# Tuning a nanobody against an archaeal thioredoxin family protein

An arginine on a helix is the landmark of this site on an archaeal thioredoxin family protein, offering a positive charge, hydrogen bond donors and a long aliphatic stem. None of the nanobodies below has been made or tested, so every structure and binding effect is computed.

Target: MPHVIEVFTAGCPLCRSTLGMVEIGKCASCLLIERDLAKPDVRVHRLARKYGIRAAPTIVVDGKIKVEGKPDFLWMCGDDFYARLEREFPLHPSRKALDQPESDLEL

Starting nanobody: QVQLQESGGGLVQAGGSLRLSCAVSGITVSSYIMYWYRQAPGKQRELVAIILPGGTAAYADSAKGRFTISRDNTKNTVYLQMDNLKPEDTAVYYCNASDSDSDYWGQGTQVTVSS

Numbering is sequential along each chain, not an antibody scheme. The target's helical face presents that arginine, R49, along with H45, A48 and K50. Its loops supply A10, L37 to P40 and I53 to A56. Each variant is compared with the parent, the best design so far, and all substitutions are in the binder.

## CDR1 and CDR2 across the helix and loops

First, S30E/Y35Q. Verdict: a large predicted loss. In the parent, binder S30 only grazes target R54, while Y35 hydrogen bonds to target H45 and R49 and rests against the histidine. The variant has no reliable pose. Losing the tyrosine is a plausible cause, but this pair cannot separate the two effects.

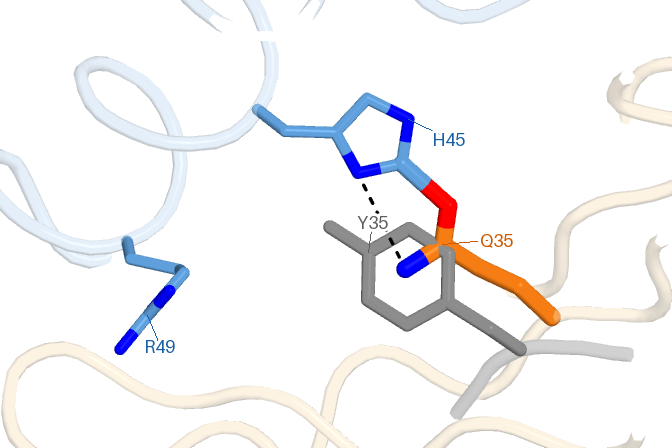
Y35Q beside target H45 and R49, with the old side chain gray, the new one orange and target residues blue. Dashes in these pictures mark polar contacts in a single prediction; only those that persist from model to model count as bonds in the text.

L52V is predicted to weaken binding sharply. This CDR2 leucine nestles against target L37, R54 and A55, and with valine the complex cannot be placed with confidence. Valine is hydrophobic too, but shorter and branched nearer the backbone, so it probably cannot fill the same space.

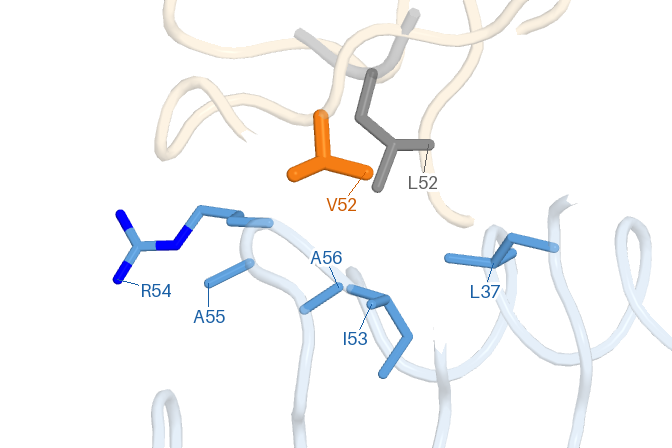
L52V with target L37 and I53 to A56.

According to the prediction, T56F binds far worse than the parent. Binder T56 lightly brushes target A10, A55 and A56. No trustworthy pose emerges with phenylalanine, perhaps because there is too little room for a ring.

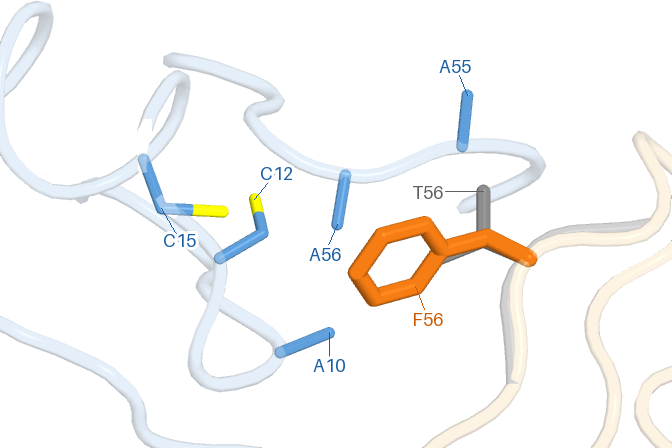
T56F laid onto the parent's pose, with target A10, C12, C15, A55 and A56.

L52T is expected to make the binder much worse at holding the target. The leucine's contacts with target L37, R54 and A55 again give way to an uncertain pose. Threonine shares valine's short, branched shape and adds a hydroxyl, which seems a poor match for a largely nonpolar patch.

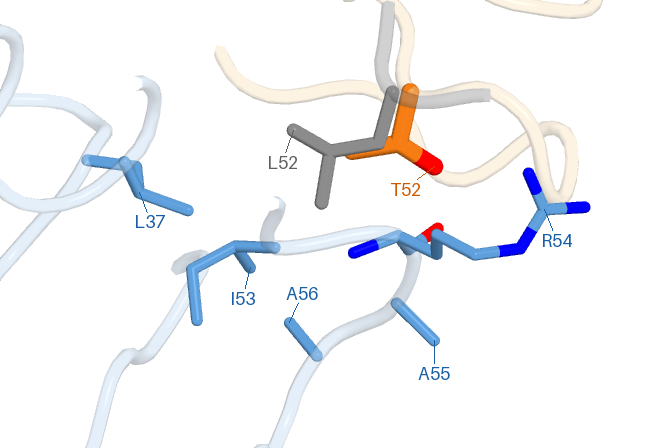
L52T laid onto the parent's pose, with target L37 and I53 to A56.

For I33W, the verdict is a large predicted gain. The CDR1 isoleucine lies against target A48 and R49. Tryptophan keeps those contacts, extends to L37 and I53, and hydrogen bonds to the I53 backbone. Its broad ring and NH donor appear well suited to bridging helix and loops.

Elsewhere, binder T56 settles against target A55 and A56 and hydrogen bonds to the A56 backbone, while binder A58 loses contact with target L37. The I33W variant becomes the parent.

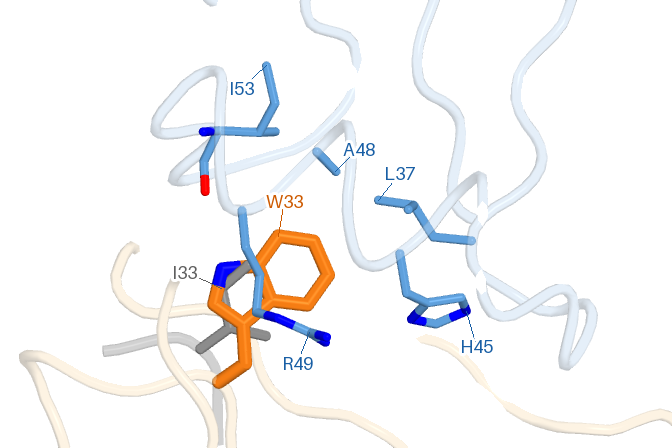
I33W with target L37, H45, A48, R49 and I53.

## CDR3 and CDR2 around the target's basic residues

The calculation has P53E/S98Y weakening binding greatly. Binder P53 sits against target R54 and binder S98 against target R49, and the variant yields no dependable pose. Glutamate near arginine sounds attractive, but removing proline may loosen CDR2, or tyrosine may crowd the helix. Either could be responsible.

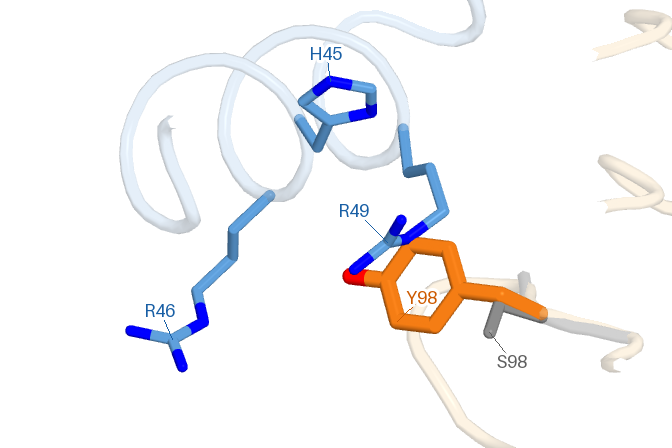
S98Y laid onto the parent's pose, with target H45, R46 and R49.

A57P/S100A is predicted to bind better than the parent. Before and after, binder position 57 only skims target A10, and position 100 skims R49 and K50, so the contacts don't explain the gain. Proline might stiffen CDR2, but neither substitution is isolated. Both carry forward.

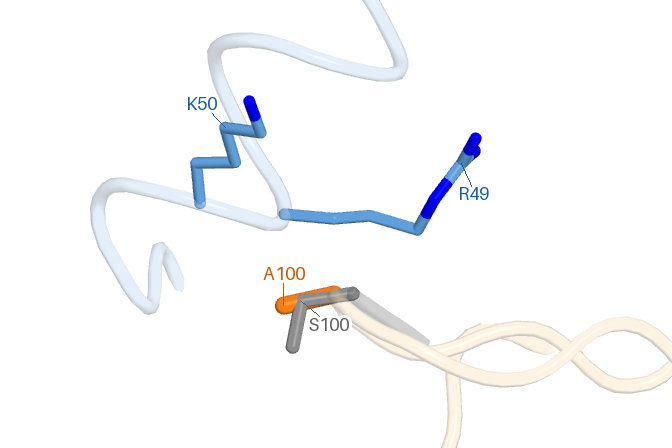
S100A with target R49 and K50.

In the model, A100Q makes the binder worse at holding the target. Alanine makes glancing contact with target R49 and K50, whereas glutamine lies firmly against K50. However, binder D99 loses its backbone hydrogen bond to R49. The added contact may come at the price of displacing CDR3.

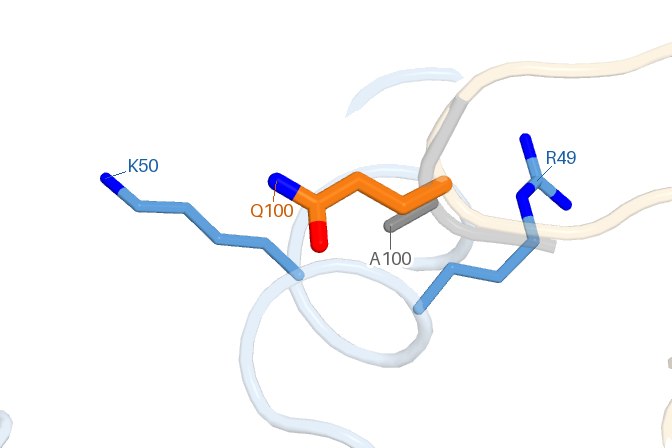
A100Q with target R49 and K50.

S98G comes out as a predicted loss. Serine rests against target R49, which glycine hardly reaches. Binder D103 gains a salt bridge with R49, but binder Y35 stops stacking against target H45. A new charge pair apparently fails to make up for looser packing and a more flexible loop.

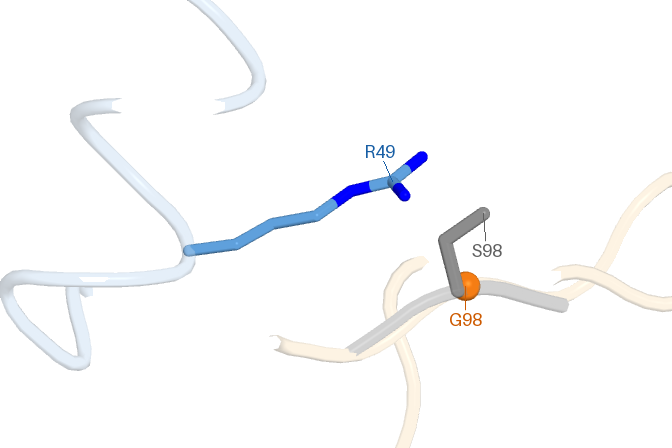
S98G with target R49.

## The central contacts with the loops and H45

L52E/A58V is computed to weaken binding severely. In the parent, L52 covers target L37, R54 and A55, while A58 fits against target A10 and A38. The variant's placement is unresolved. Burying a carboxylate would be costly even near an arginine, though valine's extra bulk could also contribute.

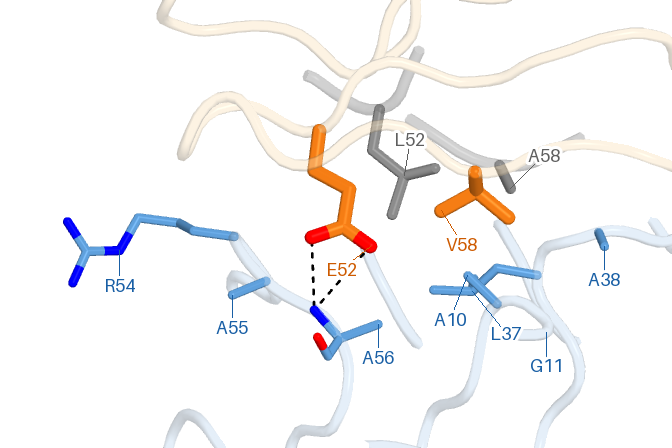
L52E/A58V with target A10, G11, L37, A38 and R54 to A56.

By prediction, Y35F binds far worse than the parent, and it leaves no credible pose. Phenylalanine keeps the ring that lies against target H45 but lacks the hydroxyl for hydrogen bonding to H45 and R49. Since nothing else is substituted, this suggests that the polar tip matters greatly.

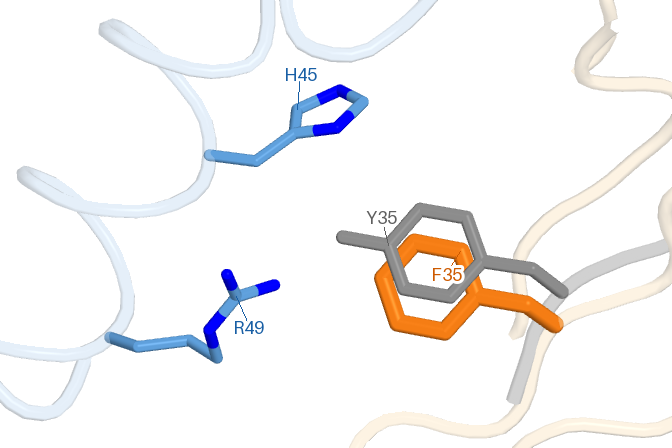
Y35F with target H45 and R49.

L52Q is expected to leave the binder far worse at holding the target. Glutamine has the length to reach toward target L37, R54 and A55, yet no convincing complex results. Together with the other substitutions here, this suggests the patch needs both leucine's reach and its nonpolar character.

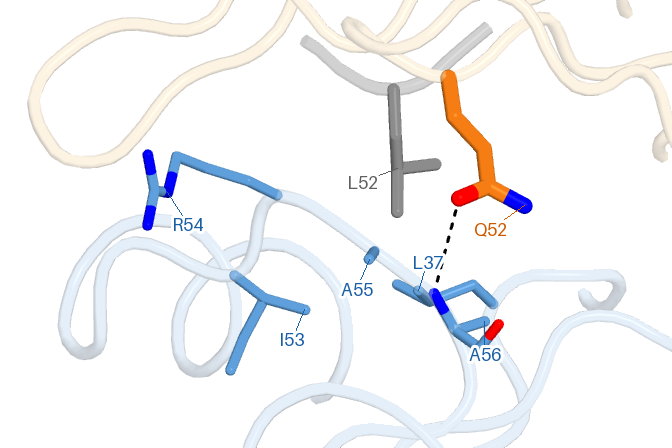
L52Q with target L37 and I53 to A56.

Next, I50L. Verdict: a predicted gain. Both isoleucine and leucine at this CDR2 position lie against target H45, so the contacts offer no clear explanation. Moving the branch away from the backbone may simply give a more comfortable fit. I50L joins the parent.

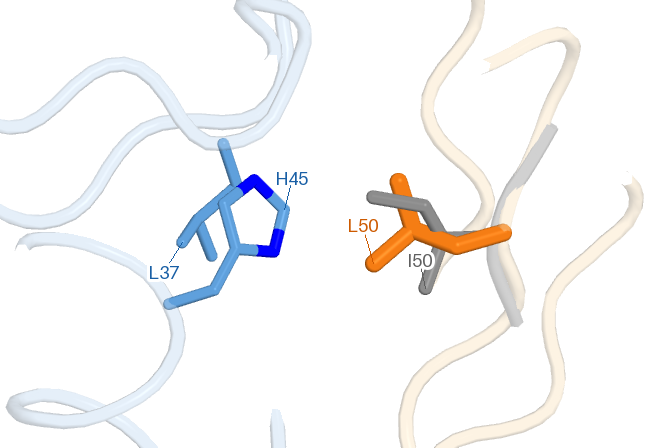
I50L with target L37 and H45.

## The rim of the site

S30Y is predicted to leave binding about unchanged. Tyrosine, like serine, makes only marginal contact with target R54. This CDR1 position probably faces mostly solvent, where a larger ring has little to hold. The parent keeps S30.

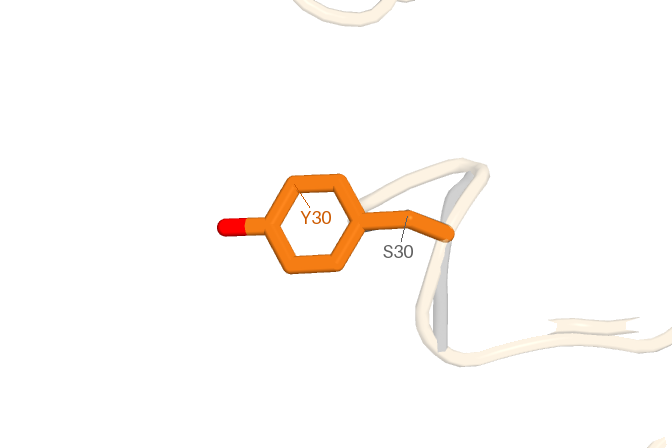
S30Y, with no target residue close enough to be drawn.

According to the prediction, T56L binds far worse than the parent. Leucine still touches target A56 but cannot make threonine's hydrogen bond to its backbone, and binder A58 loses contact with target A10. Considering T56F too, a small polar side chain seems to suit this spot better than hydrophobic bulk.

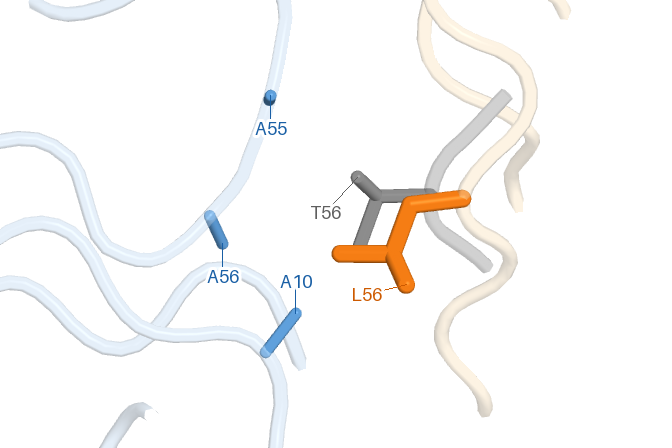
T56L with target A10, A55 and A56.

D99Y/A100D is modelled as making the binder worse at holding the target. Binder position 99 loses its backbone hydrogen bond to target R49 and keeps only a faint contact. Aspartate at 100 grazes R49, loses touch with K50 and forms no salt bridge. As with A100Q, CDR3 may have shifted, though here neither substitution can be singled out.

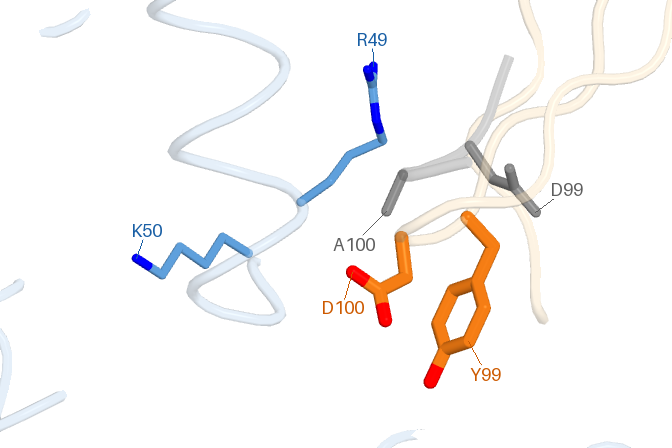
D99Y/A100D with target R49 and K50.

## The complete interface

The best design overall is I33W/I50L/A57P/S100A, with a confidently modelled interface and far better predicted binding than the start.

Final nanobody: QVQLQESGGGLVQAGGSLRLSCAVSGITVSSYWMYWYRQAPGKQRELVALILPGGTPAYADSAKGRFTISRDNTKNTVYLQMDNLKPEDTAVYYCNASDADSDYWGQGTQVTVSS

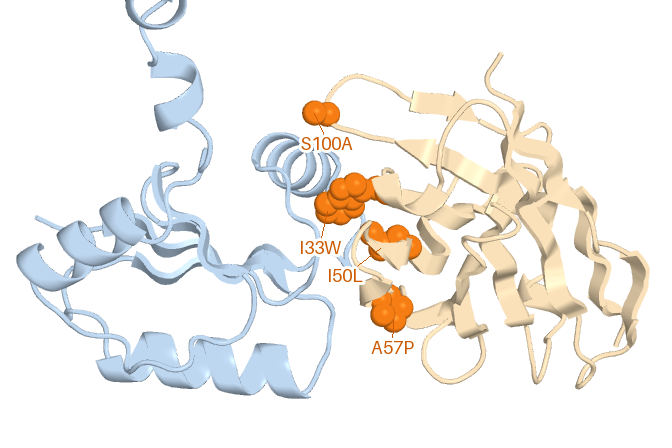
The final complex, with the target pale blue, the binder pale orange and side chains that differ from the start as orange spheres.

On the target's helical face, the predictions favor a large aromatic donor at binder position 33, spanning target L37, A48, R49 and I53. They also favor tyrosine at 35, with its hydroxyl available to H45 and R49, and leucine at 50 against H45. In CDR3, they prefer S98 against R49 and an intact backbone hydrogen bond from D99 to that arginine.

Along the target's loops, they favor leucine at 52 and a small hydroxyl-bearing threonine at 56. Binder P53 and the G54 backbone engage target R54, while binder A58 fits against target A10 and A38. From the framework, L47 meets target P40 and D61 forms a salt bridge with target K39. These supporting positions are never varied alone, so their preferences are less certain.

The predictions argue against short or polar replacements at 52, hydrophobic bulk at 56, removing the hydroxyl at 35, glycine at 98 and glutamine at 100. Although the site is rich in basic residues, no variant that adds an acid is predicted to bind better, with the caveat that each carries a second substitution. Close fit and well-placed hydrogen bonds appear to be what this target rewards.